Biochemist: The target is a GntR family regulatory protein from Sinosporangium album, with this sequence: MQEWTRAHPPYRQIADRLLSDIAQGVHLPGSYLPSETALIARFQRSRRTVRRALETMADLEIVVAVQSKGWMVRPLDDHQGPTLLHRYQEIAEDLSRRIAAGRYPLGSFLPGELELAQAYQCSRPTMRKALRLLQEQGHITCLKGIGRRIVHTGPQTAAQGSPPAAPSPR

The starting minibinder is: QYESEPERRFVEYLMKRLQREIKAAGSKEFEKKLEEVYERGEKSGYSSQLSSLFDLMEEFKKARKQ

Structural biologist: All structures here, and all judgments of stronger, weaker or unchanged binding, are computed rather than measured.

Biochemist: The first edit is D55H, in the binder's third helix, where Asp55 forms a salt bridge with target Arg12. Before I order it, is it predicted to hurt binding?

Structural biologist: Yes, predicted binding suffers, so the starting design remains the baseline. His55 only grazes Arg12, and binder Phe10 loses part of its hydrophobic seat. A mostly uncharged ring is probably a poor substitute for a carboxylate beside arginine.

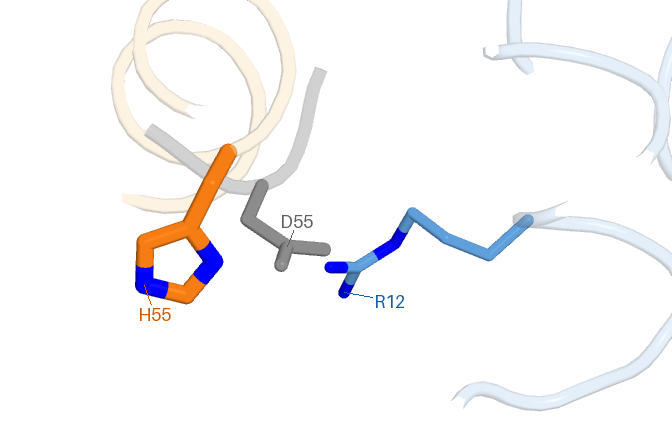
D55H beside target Arg12, with the old side chain gray, the new one orange and target residues blue. These views use one predicted model apiece and draw its polar contacts as dashes; some don't hold up in repeat predictions, and the text doesn't count them.

Biochemist: In the first helix, Phe10 rests against target Ile22, Pro29, Ile62, Val73 and Leu76. How would you classify predicted binding with F10Y?

Structural biologist: Increased, and this becomes the baseline. The binder shifts, and Tyr10 lies against target Ile22, Ala23 and Leu76. Its hydroxyl may favor a more exposed position, but the contacts don't explain the gain, since several are lost.

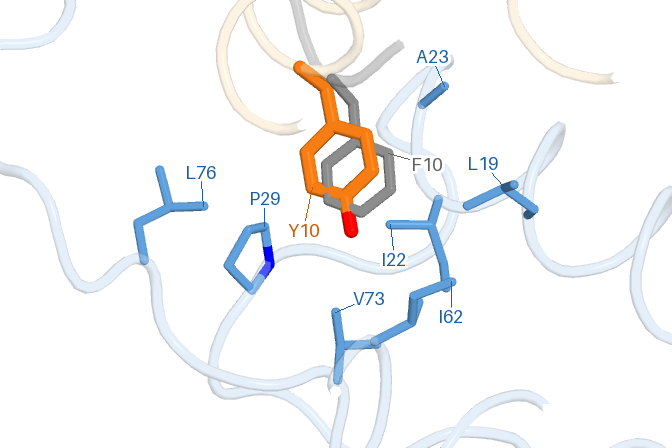
F10Y among target Ile22, Ala23, Pro29, Ile62, Val73 and Leu76.

Biochemist: Next door, Arg9 has no lasting contact with the target. Is R9T expected to bind more tightly than the baseline?

Structural biologist: No, about as tightly, so it isn't kept. The binder moves, but Thr9 finds no partner either, so there is probably little to lose or gain.

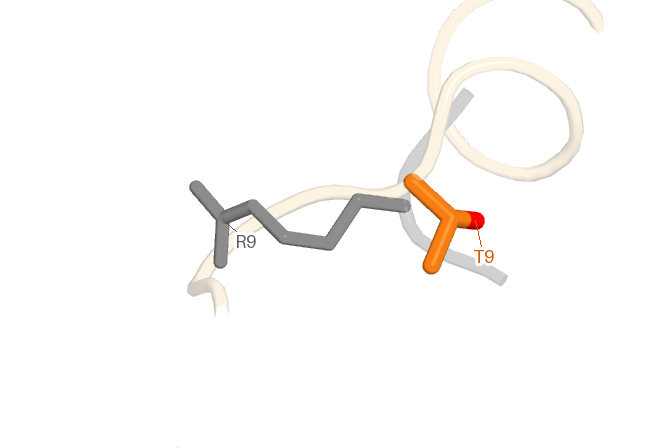
R9T, with the old binder overlaid on the new pose and no target residue near enough to draw.

Biochemist: Now take Y10F, E35D, E42Q and M57H together. Tyr10 sits as you described. In the second helix, Glu35 touches target Cys122 and Glu42 pairs with target Lys129; in the third, Met57 lies on target Leu60 and Ile62. Should I expect harm?

Structural biologist: Yes, predicted binding suffers badly, and the baseline stands. In a shifted pose, Phe10 meets target Leu19, Ile22, Ala23 and Ile62, while Asp35 and Gln42 disengage. His57 trades target Ile62 for Asp59. Putting a polar ring on a hydrophobic patch could be costly, as could undoing Tyr10, but the effects can't be separated.

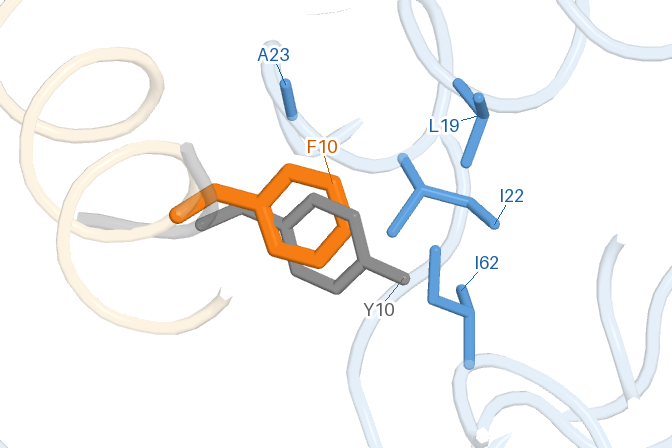
Y10F near target Leu19, Ile22, Ala23 and Ile62, with the old binder overlaid on the new pose.

Biochemist: The next variant combines E35D and E42Q with E7R and D55Y. Glu7 touches target Ala23 and Gln24, with a backbone hydrogen bond to Ala23, and Asp55 pairs with target Arg12. Is predicted binding increased, decreased or unchanged?

Structural biologist: Decreased, so none is kept. Arg7 preserves the old contacts and Asp35 pairs with target Arg87, but Gln42 loses its salt bridge and Tyr55 hardly reaches Arg12. That echoes His55, making the ring a suspect, though it isn't isolated here.

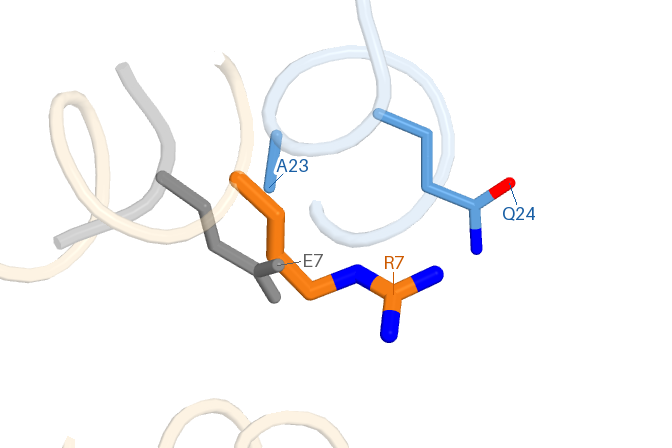
E7R beside target Ala23 and Gln24.

Biochemist: D55S changes that same partner of target Arg12. Is the modelled binding tighter?

Structural biologist: No, it's about equal, and Asp55 stays. Ser55 hydrogen-bonds to Arg12, and binder Ser51 gains a hydrogen bond to target Asp16. Position 55 apparently needs no charge if a small polar group still engages the arginine, which neither ring manages.

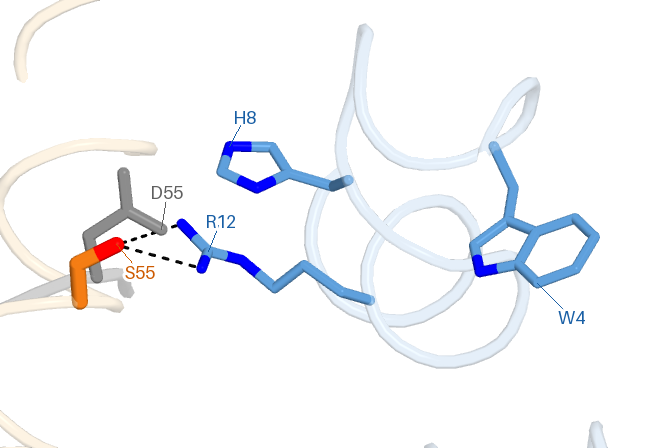
D55S with target Trp4, His8 and Arg12.

Biochemist: Consider E39I, L50Y, F54M and K61A. Glu39 skims target Ser123, and Lys61 skims target Asp59 to Glu61. Leu50 lies on target Leu19 and Ser20, and Phe54 nestles among target Arg12, Ala15, Leu19, Thr56, Leu60 and Ile62. Is this predicted to do damage?

Structural biologist: Yes, a great deal, so the baseline holds. The binder shifts, and Ile39 and Ala61 have no steady partners. Tyr50 adds target Ala23, but Met54 retains only Ala15 and Leu19. Flexible methionine probably fills that pocket less well than a broad ring, although the other edits may contribute.

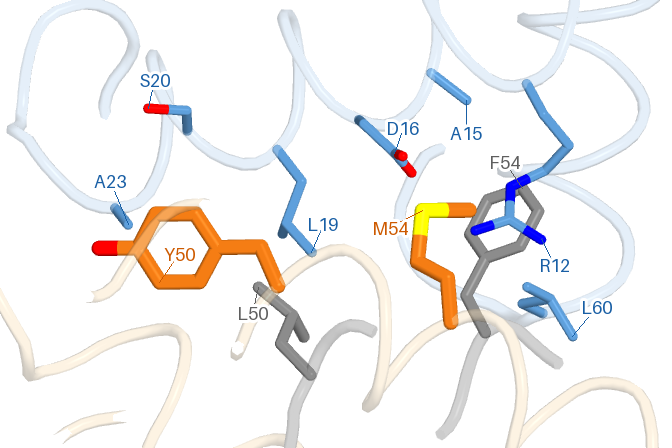
F54M and L50Y with target Arg12, Ala15, Leu19, Ser20, Ala23 and Leu60.

Biochemist: E7N changes the glutamate lying against target Ala23 and Gln24. How do you classify the predicted effect?

Structural biologist: Essentially unchanged, and it isn't adopted. Despite a shift, Asn7 keeps both contacts and the hydrogen bond to Ala23. That bond joins backbones, which likely explains why the side chain matters little.

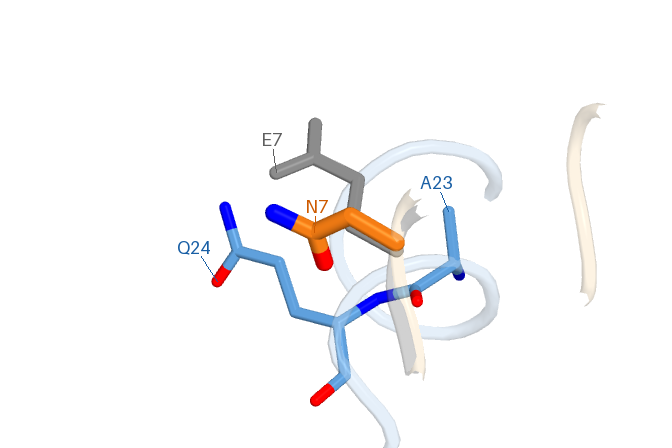
E7N beside target Ala23 and Gln24, with the old binder overlaid on the new pose.

Biochemist: Arg20, in the first helix, just brushes target Asp77 and Asp78. Does R20M tighten predicted binding?

Structural biologist: No, it's much the same, so the baseline stays. The pose changes and Met20 merely grazes target Gly81. The arginine's charge seems to contribute little at that distance.

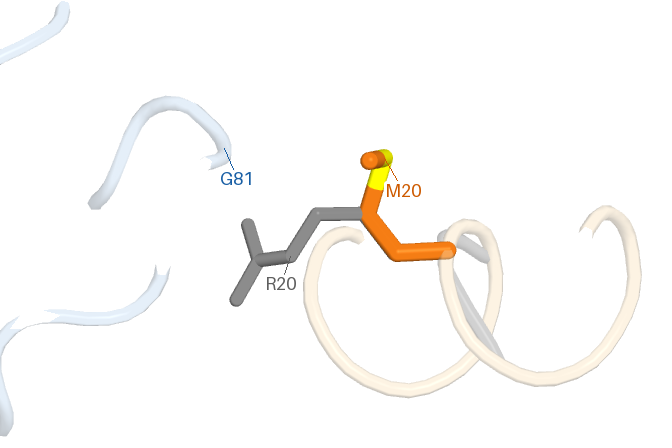
R20M near target Gly81, with the old binder overlaid on the new pose.

Biochemist: Leu14, in the same helix, makes glancing contact with target Leu19. Would ordering L14Y cost me predicted binding?

Structural biologist: Yes, heavily, and Leu14 stays. Tyr14 does press against target Ile62, so the contacts alone don't account for it. Perhaps the larger, more polar side chain crowds the hydrophobic patch or disturbs the binder's own helix packing.

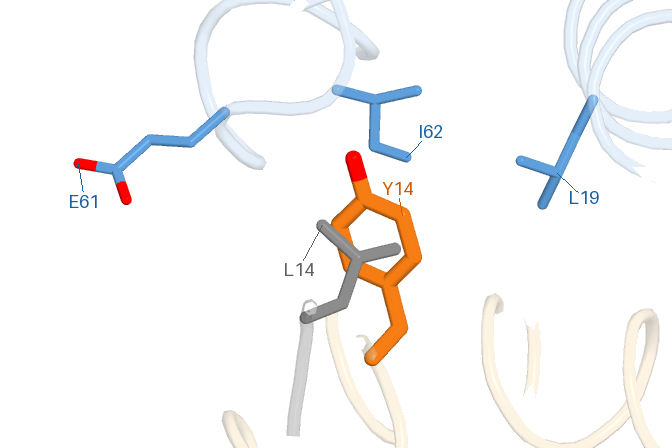
L14Y among target Leu19, Glu61 and Ile62.

Biochemist: In the second helix, Glu31 scarcely reaches target Gln121. Which way does E31L move predicted binding?

Structural biologist: Neither way appreciably, so it isn't carried forward. Leu31 has no steady partner, and a hydrophobic side chain presumably offers nothing without a surface to cover.

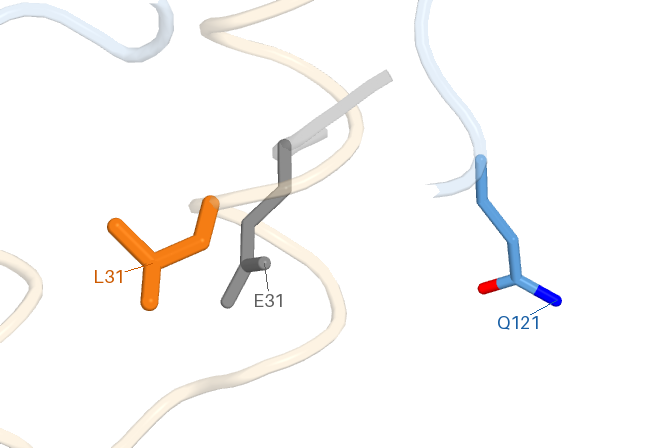
E31L near target Gln121.

Biochemist: Glu58, in the third helix, forms a salt bridge with target Arg12 and leans on target Leu60. Is E58V expected to bind more tightly?

Structural biologist: No, about as tightly, and Glu58 stays. Val58 keeps the Leu60 contact without the salt bridge, while binder Arg20 pairs with target Asp77. The lost bridge may be dispensable because binder Asp55 still holds Arg12.

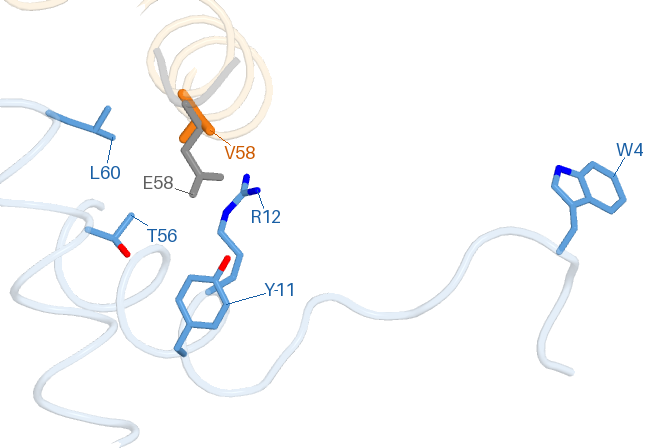
E58V with target Tyr11, Arg12, Thr56 and Leu60.

Biochemist: Next come E7F, R17W, K28E and E31Y. Glu7 adjoins target Ala23 and Gln24, while Lys28 and Glu31 graze target Gln121. Arg17, in the first helix, hydrogen-bonds to the backbone of target Leu60 and Glu61, close to target Arg74. Is binding predicted to suffer?

Structural biologist: Yes, severely, so all are dropped. Phe7 keeps the old contacts, Glu28 settles against Gln121, and Tyr31 skims target Arg87 and Glu90. Trp17 still touches Glu61 but loses the hydrogen bonds. Arginine is well suited to donating to backbone carbonyls, so I suspect that loss, though it isn't tested alone.

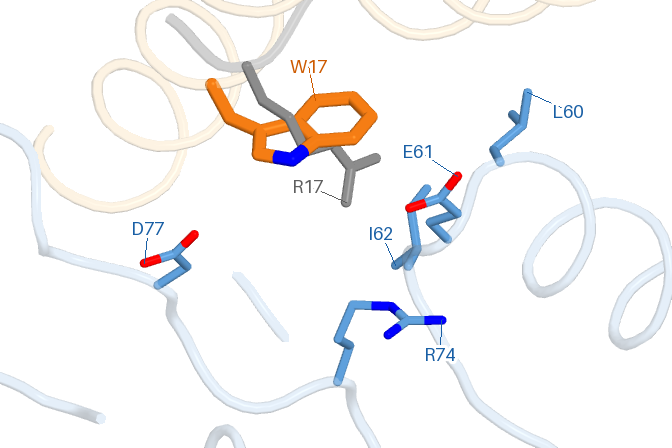
R17W with target Leu60, Glu61, Ile62, Arg74 and Asp77.

Biochemist: P6R, E12L, Q19R and R20Y all lie along the first helix. Pro6 only brushes target Ala23, Glu12 target His86, and Arg20 target Asp77 and Asp78; Gln19 has no steady partner. How do you classify predicted binding?

Structural biologist: Increased, making this the baseline. In a shifted pose, Arg6 lies against target Gln24 and Tyr20 against target Leu84. Leu12 skims target Asp94 and Arg97, and Arg19 target Glu93. Binder Glu5 and Arg8 also form salt bridges with target Arg98 and Asp94, respectively. The helix seems to engage more of the target, but no single edit can take the credit.

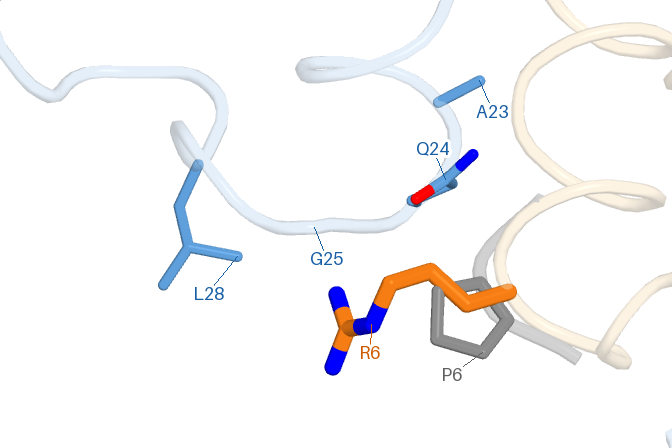
P6R near target Ala23, Gln24, Gly25 and Leu28, with the old binder overlaid on the new pose.

Biochemist: Now E31I, Y46W, F54L and M57L. Glu31 is free of the target, Tyr46 grazes target Arg97, Phe54 fills its pocket, and Met57 covers target Leu60 and Ile62. Is the modelled binding tighter?

Structural biologist: No, far weaker, and the baseline holds. Ile31 and Trp46 have no steady partners. Leu54 leaves target Thr56 and Ile62 for Asp16 and Leu19, and Leu57 also lets go of Ile62. The binder shifts, breaking the Glu5 and Arg8 salt bridges. Among several possible causes, leucine may lack the shape and reach this patch needs.

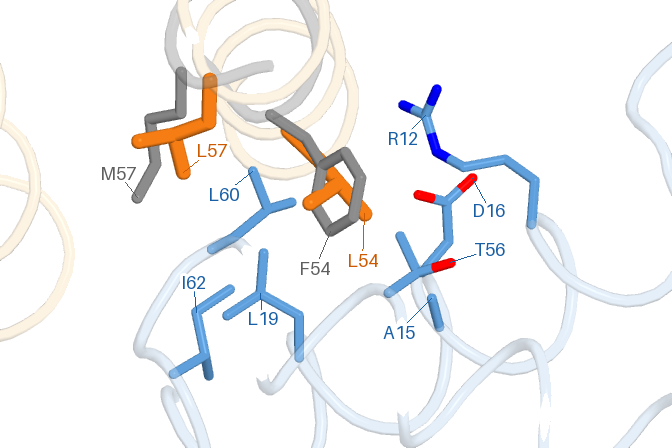
F54L and M57L with target Arg12, Ala15, Leu19, Thr56, Leu60 and Ile62.

Biochemist: What about R6N, M15A, K16G and K61R? Arg6 touches target Gln24, Met15 has no steady partner, Lys16 lies on target Leu84 and Glu90, and Lys61 pairs with target Asp59. Should I expect this order to hurt binding?

Structural biologist: Yes, predicted binding falls sharply, so none is kept. Asn6 only skims target Ala23 to Gly25, Ala15 stays unengaged, and Gly16 barely reaches target Thr83. Arg61 pairs with target Glu61 instead. The pose shifts, and the Glu5 and Arg8 bridges break. Glycine removes packing and tends to loosen helices, so it is a plausible contributor.

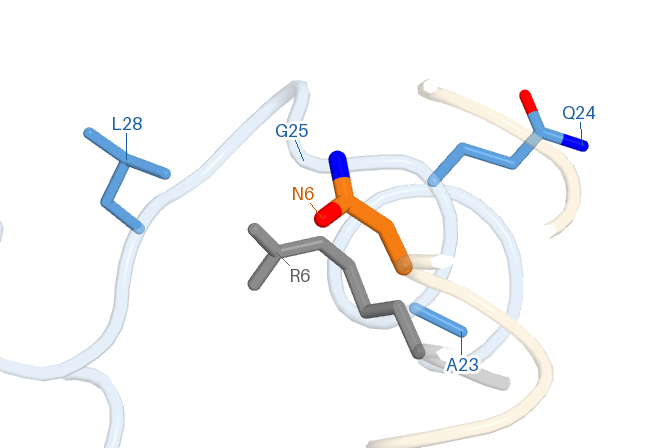
R6N near target Ala23, Gln24, Gly25 and Leu28.

Biochemist: Lys23, in the first helix, makes no consistent target contact. With K23R, is predicted binding increased, decreased or unchanged?

Structural biologist: Essentially unchanged, and Lys23 stays. Arg23 is equally unengaged. Binder Glu5 and Glu42 lose their salt bridges to target Arg98 and Arg97, suggesting that those pairs carry little weight.

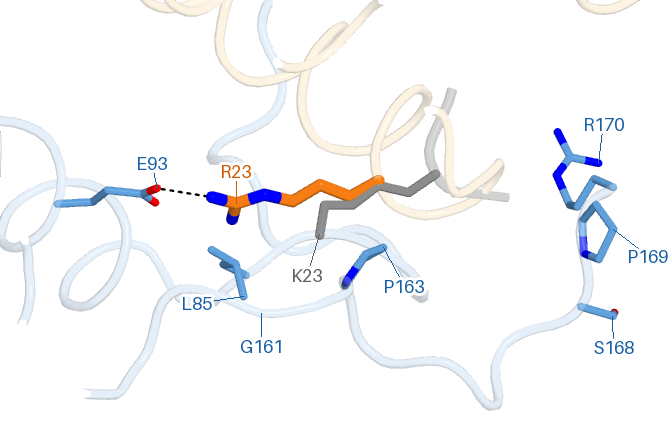
K23R with target Leu85, Glu93, Pro163 and Arg170.

Biochemist: Which design comes out best overall?

Structural biologist: The one carrying F10Y plus P6R, E12L, Q19R and R20Y. It is predicted to bind far better than the start, with a confidently modelled interface. Its sequence is: QYESERERRYVLYLMKRLRYEIKAAGSKEFEKKLEEVYERGEKSGYSSQLSSLFDLMEEFKKARKQ

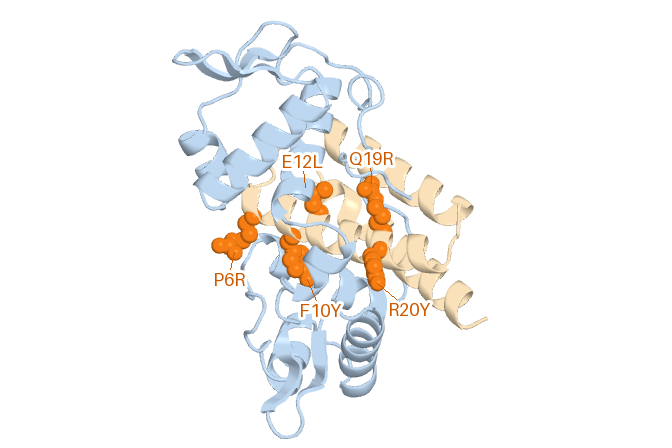
The final complex, with the target pale blue, the binder pale orange and side chains that differ from the start as orange spheres.

Biochemist: So what does this target want from a binder?

Structural biologist: The predictions favor hydrophobic cover of target Leu60 and Ile62 by binder Phe54 and Met57, with Leu50 on target Leu19, although the evidence comes from combined edits. Around that, they favor an Arg17 that hydrogen-bonds to the target backbone, and aspartate or serine at binder position 55 to engage target Arg12.

Along the binder's first helix, they favor Tyr10 against target Ile22, Ala23 and Leu76, the only gain traced to a single edit. Arg6, Leu12, Arg19 and Tyr20 are favored as a set, with Tyr20 and Lys16 covering target Leu84. Binder positions 7, 9, 23, 31 and 58 tolerate the single edits tried.

The predictions argue against tyrosine at binder position 14 and rings at 55 and, less certainly, against replacing Phe54, Met57 or Arg17, or putting glycine at 16.